An arginine stands out at this binding site, a positive charge on a helical surface made largely of methionine, leucine and phenylalanine. The target is an ArsR/SmtB family transcription factor from Rhodospirillales, possibly just one domain of it.

Target sequence: MNLVAGEVSELMRALANPHRLMLLCQLVEGEKSVGELAEALDLRQPTVSQHLALMRRDDLVRSRREGQVIRYRLGRPEVGRMMGFLYQTFCGPGAAAGPQADEAASDSKSE

Starting binder, an 81-residue minibinder: SMKKMLIRIAAAAKRVDRSFFRALAKVILGGVDDDDEVIEEVIELLIKAKRDFRKESKEWLKEENGDDDEDAEEFLRIVNA

The predicted pose of the binder on its target:
């Protein structure tokens, strides 16, 4: 079975969608409600809810109920790995520096 | 703000090359599928996603903000340069 073609394609579709990519970036920082996500991105809550619902169907995000509030987090493990890498490069405090990809050729220190 | 984040991503994305996509592909796969063919497939999907992201962001900025928005113009300047 070609898991890469199906599961990774769904993830790539989310990366290509500006709303979904930004929502995933916000969730790297921690669990957030629809209201928190909407405020962070200056988007309307129905727009945020719609994208979260669609991403939840593909297990790109997961949710839990906390009282009367639903909180979202990154879903399957590869989403977390991908967004962690991208966040440091594109979305986090150090994002202005641009991507640095080489890990194998650059030994910073022997252990 | 979403517009300012898009500008940061566009600026960083101009410097992305295949080496970056290879590193990202390995991160996504987590060492589960280390075959070179699988990695190359993911690299091609990432290249397509970057292209599609640029297109979708241009369309969104045009529809939501019009031609007079400074942030929208900055984004377009970066991706078109």
């Amino acid at each position: 079975m070609n898991l890469v073609a199906g599961e990774v394609s769904e993830l790539m579709r989310a990366l290509a969608n500006p709303h979904r990519l930004m929502l995933l970036c916000q969730l790297v920082e921690g669990e957030k409600s629809v209201g928190e996500l909407a405020e962070a991105l200056d988007l309307r809550q129905p727009t945020v809810s719609q994208h979260l619902a669609l991403m939840r169907r593909d297990d790109l995000v997961r949710s839990r109920r906390e009282g009367q509030v639903i909180r979202y987090r990154l879903g399957r493990p590869e989403v977390g790995r991908m967004m962690g890498f991208l966040y440091q490069t594109f979305c986090g405090p150090g994002a202005a520096a641009g991507p640095q990809a080489d890990e194998a050729a650059s030994d910073s220190k022997s252990e | 703000s979403m517009k300012k984040m898009l500008i940061r991503i566009a600026a960083a994305a101009k410097r992305v090359d295949r080496s970056f996509f290879r590193a990202l592909a390995k991160v996504i796969l987590g060492g589960v599928d280390d075959d070179d063919e699988v990695i190359e497939e993911v690299i091609e999907l990432l290249i397509k996603a970057k292209r599609d992201f640029r297109k979708e962001s241009k369309e969104w900025l045009k529809e939501e903000n019009g031609d007079d928005d400074e942030d929208a113009e900055e984004f377009l300047r970066i991706v078109n340069a």

Every structure and binding effect here is a computational prediction, not a measurement. All substitutions are in the binder, and each mutant is compared with the parent sequence, the best design up to that point.

## Mutant 1

E56→D + E70→D is likely a setback. Binder position 56, in helix 3, still packs on target P18, and position 70, in helix 4, makes no lasting contact either way. Both acids get shorter, but the contacts do not explain the decline.

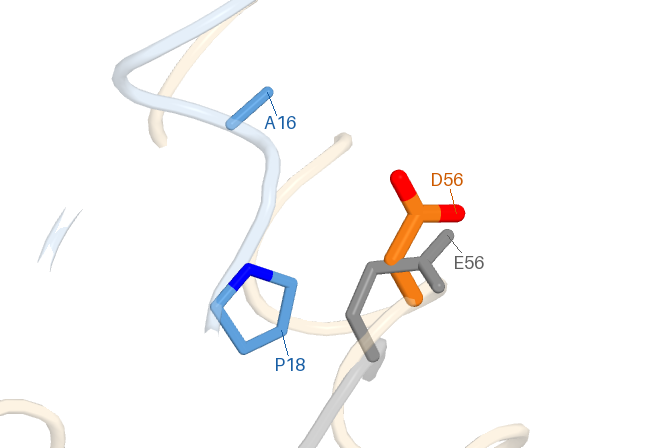
E56→D beside target A16 and P18, with the old side chain gray, the new one orange and the target blue. In every panel, a dashed line is a polar contact in that particular model; the text goes by what most predictions agree on, which may be fewer bonds.

## Mutant 2

Adding L45→N + W60→Y should make binding no different. In helix 3, asparagine still meets target M12 and tyrosine still lies against target H19. Preserving these contacts may be enough here, even with smaller, more polar side chains.

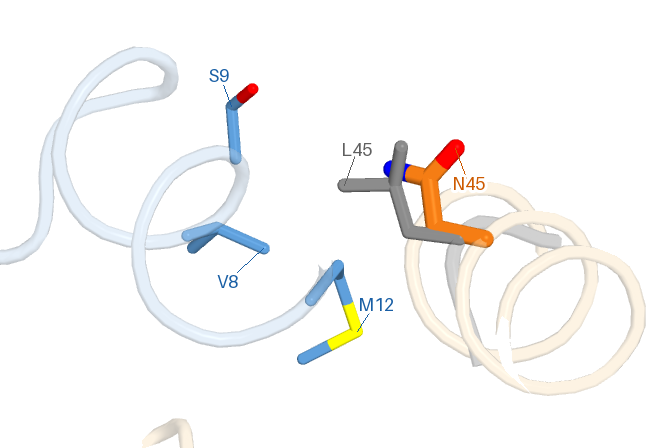
L45→N near target V8, S9 and M12.

## Mutant 3

The I9→M + A12→E + F20→H + L29→E mutant is predicted to bind far worse than the parent sequence. No reliable complex emerges. Binder I9 had covered target M22, while A12 and F20 shared target F90. Charge and polarity against that greasy surface are plausible causes, though no substitution is isolated.

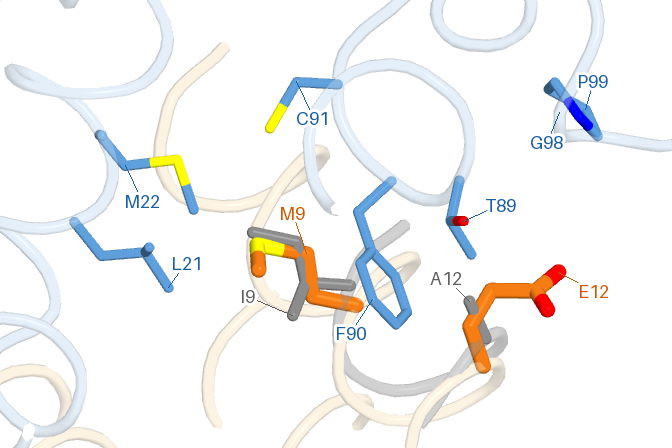
I9→M and A12→E with target residues including M22, T89 and F90.

## Mutant 4

The computed verdict on F20→W is improved binding. In helix 2, phenylalanine packed on target F85, T89 and F90. Tryptophan trades F90 for L86 and hydrogen-bonds to T89, while binder A23 gains contact with F85. The larger ring and its NH donor probably outweigh contacts lost by binder V16 and V42. This becomes the parent sequence.

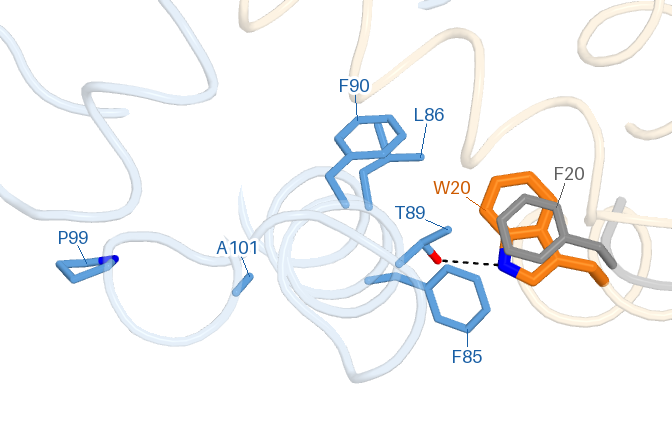
F20→W among target F85, L86, T89 and F90.

## Mutant 5

I9→V + V32→P + L46→I + N65→Y makes predicted binding stronger. Binder position 9 keeps target M22 and F90, position 46 keeps target M12, and the other two make no persistent contact. Binder S1 gains a backbone hydrogen bond with target A40, and binder A12 reaches target T89. The fit may have shifted subtly, but the credit cannot be divided. All four are carried forward.

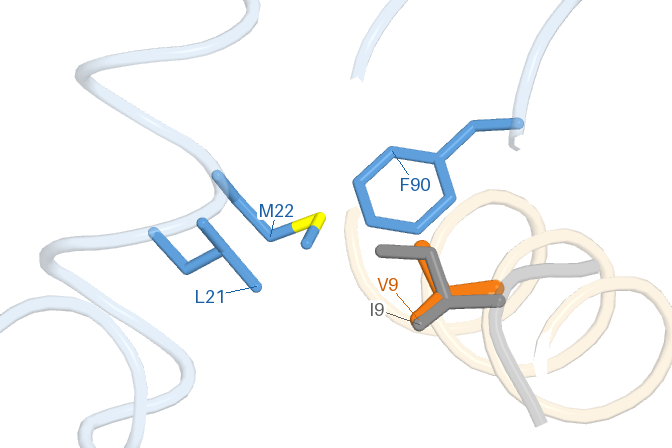
I9→V near target L21, M22 and F90.

## Mutant 6

The binder with V27→A is expected to match the parent sequence. This helix 2 position stops packing on target R81 and F85 but retains its backbone hydrogen bond to R81. That bond needs no particular side chain, which may explain the tolerance. Valine stays.

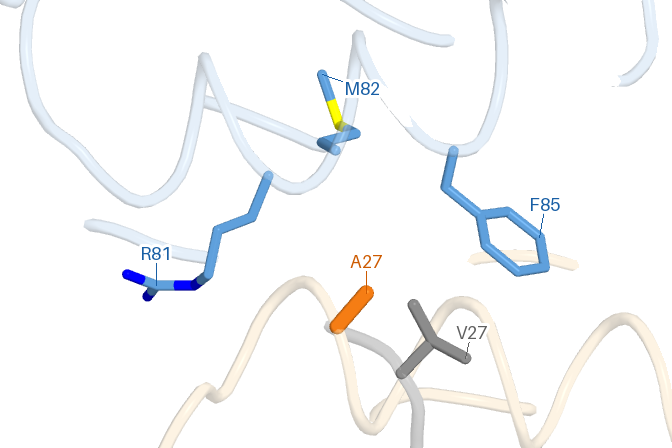
V27→A beside target R81, M82 and F85.

## Mutant 7

L45→P is likely a major setback. Leucine rested on target M12, whereas the proline mutant has no dependable docked structure. Since asparagine was tolerated here, the probable cause is proline disrupting helix 3: it lacks the backbone NH that a helix needs.

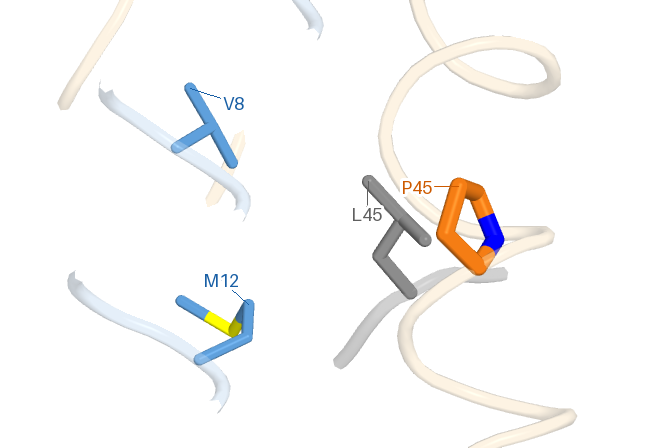
L45→P near target V8 and M12.

## Mutant 8

Adding L6→R + R15→S + L45→I + I46→Y should make binding much weaker. The model cannot place the binder with confidence. Binder L6 had packed on target M22, and positions 45 and 46 on target M12. A charge beside one methionine or a bulky ring beside the other could be responsible.

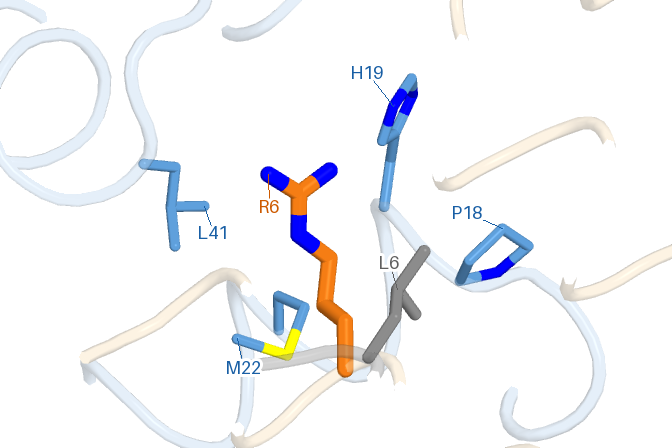
L6→R near target P18, H19, M22 and L41.

## Mutant 9

The R15→I + L24→G + L45→V + D52→V mutant is predicted to bind far worse. Again, no convincing complex forms. Binder R15 and D52 only grazed the target, but L24 covered target M82 and F85, and L45 met target M12. Glycine and the beta-branched residues may weaken the helices, since they favor that conformation less than the residues they replace.

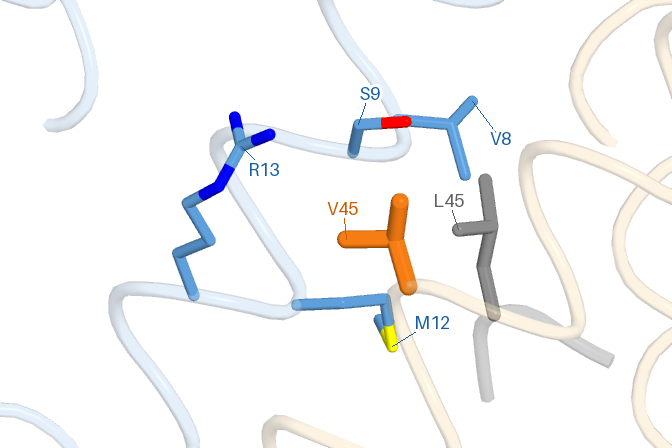
L45→V near target V8, S9, M12 and R13.

## Mutant 10

The computed verdict on S1→A + R8→F is sharply reduced binding. Phenylalanine packs on target F90 and A96, where arginine only brushed F90. Alanine touches target L41, but the backbone bonds from binder positions 1 and 2 to target A40 and L41 disappear. Binder V9 also leaves target M22, and L45 leaves target M12. The new contacts seem to come at the expense of the wider fit.

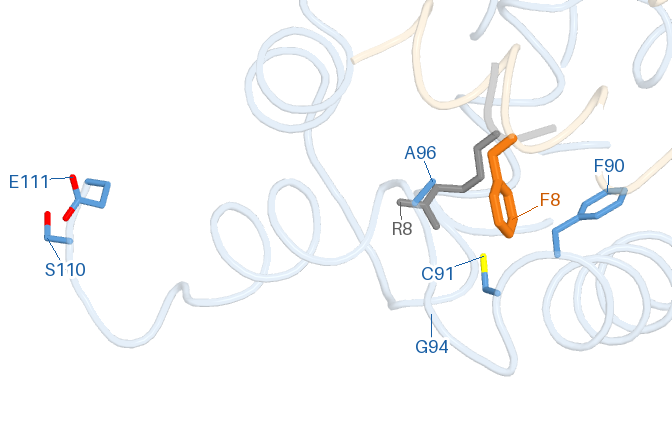
R8→F with target residues including F90, C91 and A96.

## Mutant 11

L45→M + R54→F makes predicted binding stronger. Leucine touched only target M12, while the longer, flexible methionine also reaches target V8 and S9. Binder V38 picks up target M1, although the bond to target A40 goes. Position 54 has no stable target contact, so methionine is the more obvious explanation, but it is not tested alone. Both enter the parent sequence.

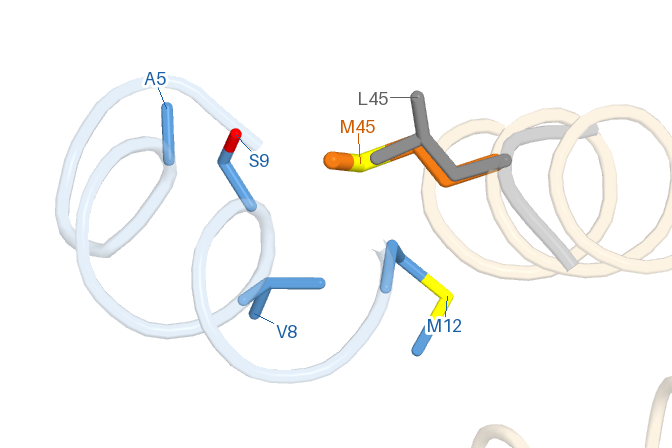
L45→M beside target A5, V8, S9 and M12.

## Mutant 12

The binder with V27→A + E56→N is expected to match the parent sequence. Alanine again gives up packing but keeps the backbone bond to target R81. Asparagine stays on target P18 and adds a hydrogen bond to the backbone of target A16, with no net benefit. Neither is kept.

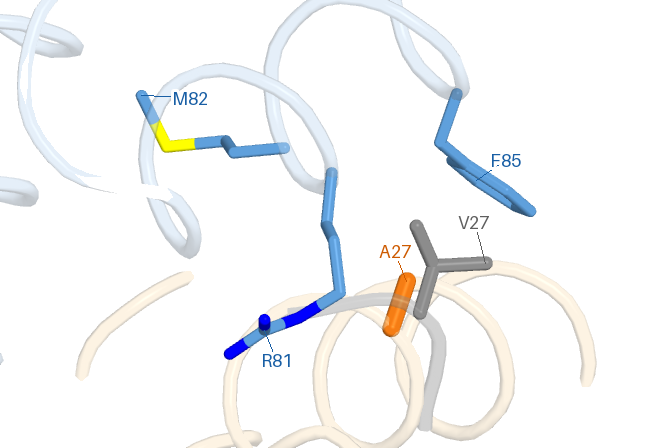
V27→A next to target R81, M82 and F85.

## Mutant 13

V27→Q + F53→Q is likely a severe setback. Position 27 keeps target F85 and its bond to R81, but no longer packs on the arginine. In helix 3, F53 spanned target A16, P18, L21 and M22, and glutamine retains only A16 and L21. Given the tolerance for alanine at 27, a polar amide in the nonpolar patch at 53 is the stronger suspect.

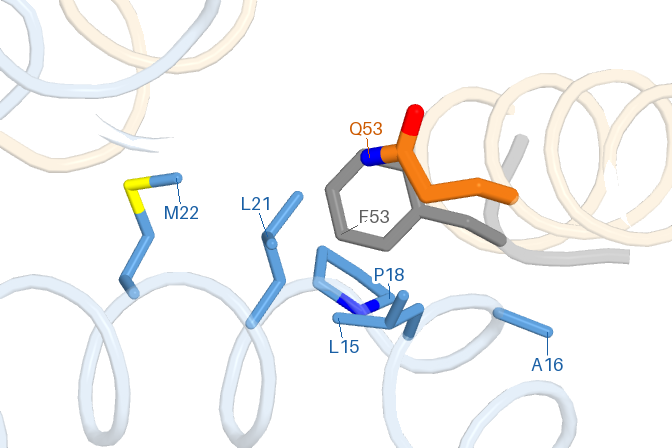
F53→Q among target L15, A16, P18, L21 and M22.

## Mutant 14

Adding V9→P + F53→L should make binding far weaker. The modelled complex is no longer trustworthy. Both original residues touched target M22, and V9 also met target F90. Proline could distort helix 1, while leucine offers less surface than phenylalanine.

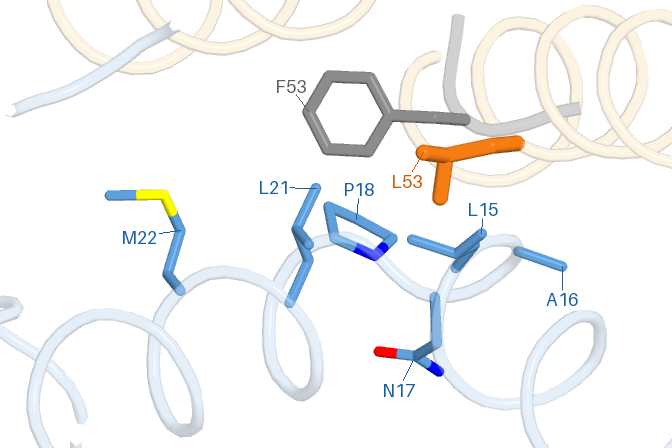
F53→L with target residues including A16, P18, L21 and M22.

## Mutant 15

The L24→A + F53→L mutant is predicted to bind about as well as the parent sequence. Alanine still touches target M82 and F85, and leucine keeps target A16, P18 and L21 while losing M22. A smaller hydrophobe thus appears workable at 53, which points to proline as the main problem in the previous mutant. The parent sequence stands.

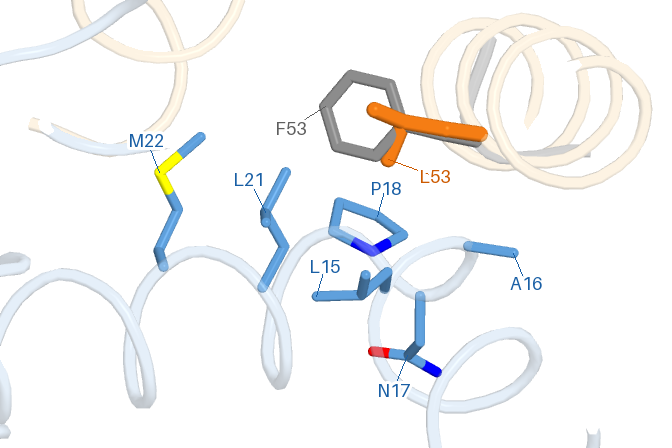
F53→L near target L15, A16, P18, L21 and M22.

## Mutant 16

The computed verdict on M5→Q is unchanged binding. In helix 1, glutamine packs on target M22 as methionine did, perhaps because the two are similar in length. Methionine is retained.

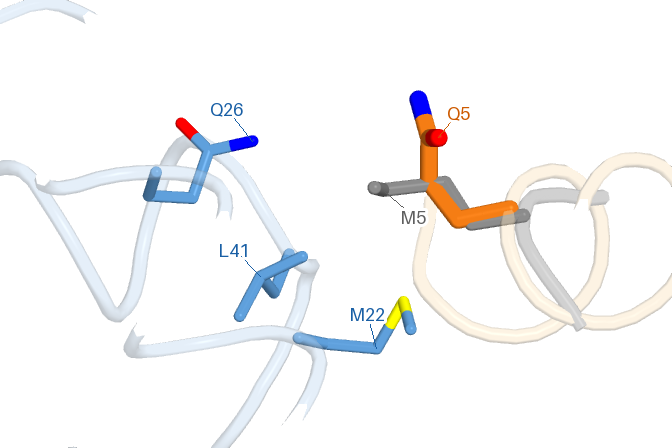
M5→Q beside target M22, Q26 and L41.

## Mutant 17

M2→S + V27→Y + L29→A + M45→H makes predicted binding much weaker. Serine adds a hydrogen bond to the backbone of target L41 but loses target P18 and H19. Tyrosine reaches target M1 but loses the bond to R81, and position 29 remains marginal. Histidine keeps target S9 while giving up V8 and M12. These scattered losses suggest a shifted binder, with no single cause identifiable.

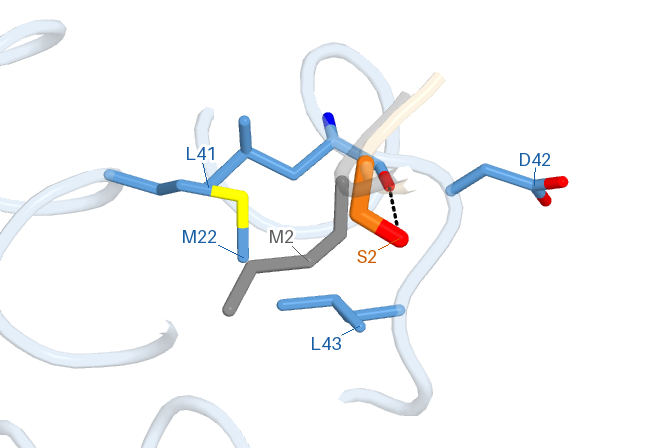
M2→S near target M22, L41, D42 and L43, with the old binder overlaid on the new pose.

## What the target wants

The best design is mutant 11, predicted to bind far better than the start. It carries I9→V + F20→W + V32→P + L45→M + L46→I + R54→F + N65→Y.

Final sequence: SMKKMLIRVAAAAKRVDRSWFRALAKVILGGPDDDDEVIEEVIEMIIKAKRDFFKESKEWLKEEYGDDDEDAEEFLRIVNA

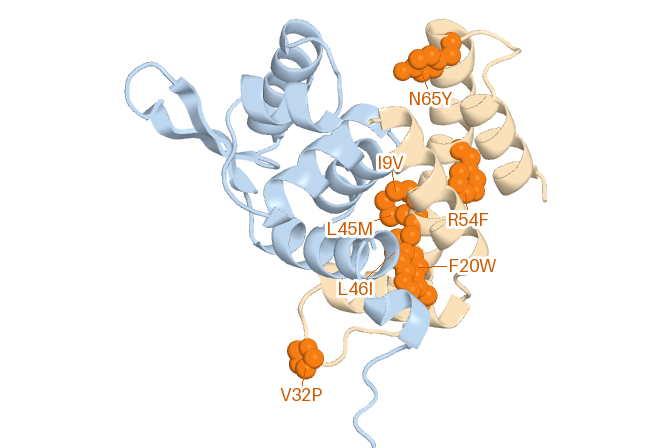
The final complex, with the target pale blue, the binder pale orange and side chains that differ from the start as orange spheres.

The predictions favor nonpolar packing from three binder helices. In helix 1, M2 covers target P18, H19, M22 and L43, while compact V9 and A12 meet target F90. In helix 2, tryptophan at 20, the only gain traced to a single substitution, packs around target F85 and hydrogen-bonds to T89. The backbone at binder 27 and 28 holds target R81, and alanine appears sufficient at 24 and 27.

In helix 3, the models favor flexible methionine at 45 and an aliphatic residue at 46 against target M12, with phenylalanine or leucine at 53 over target A16, P18 and L21. An aromatic at 60 meets target H19, and binder positions 5 and 56 accept amides.

The predictions argue against proline within the contacting helices and, less certainly because the substitutions came in groups, against charged or polar residues at binder positions 6, 12, 20 and 53. They also disfavor new contacts that cost existing packing on target M12 and M22.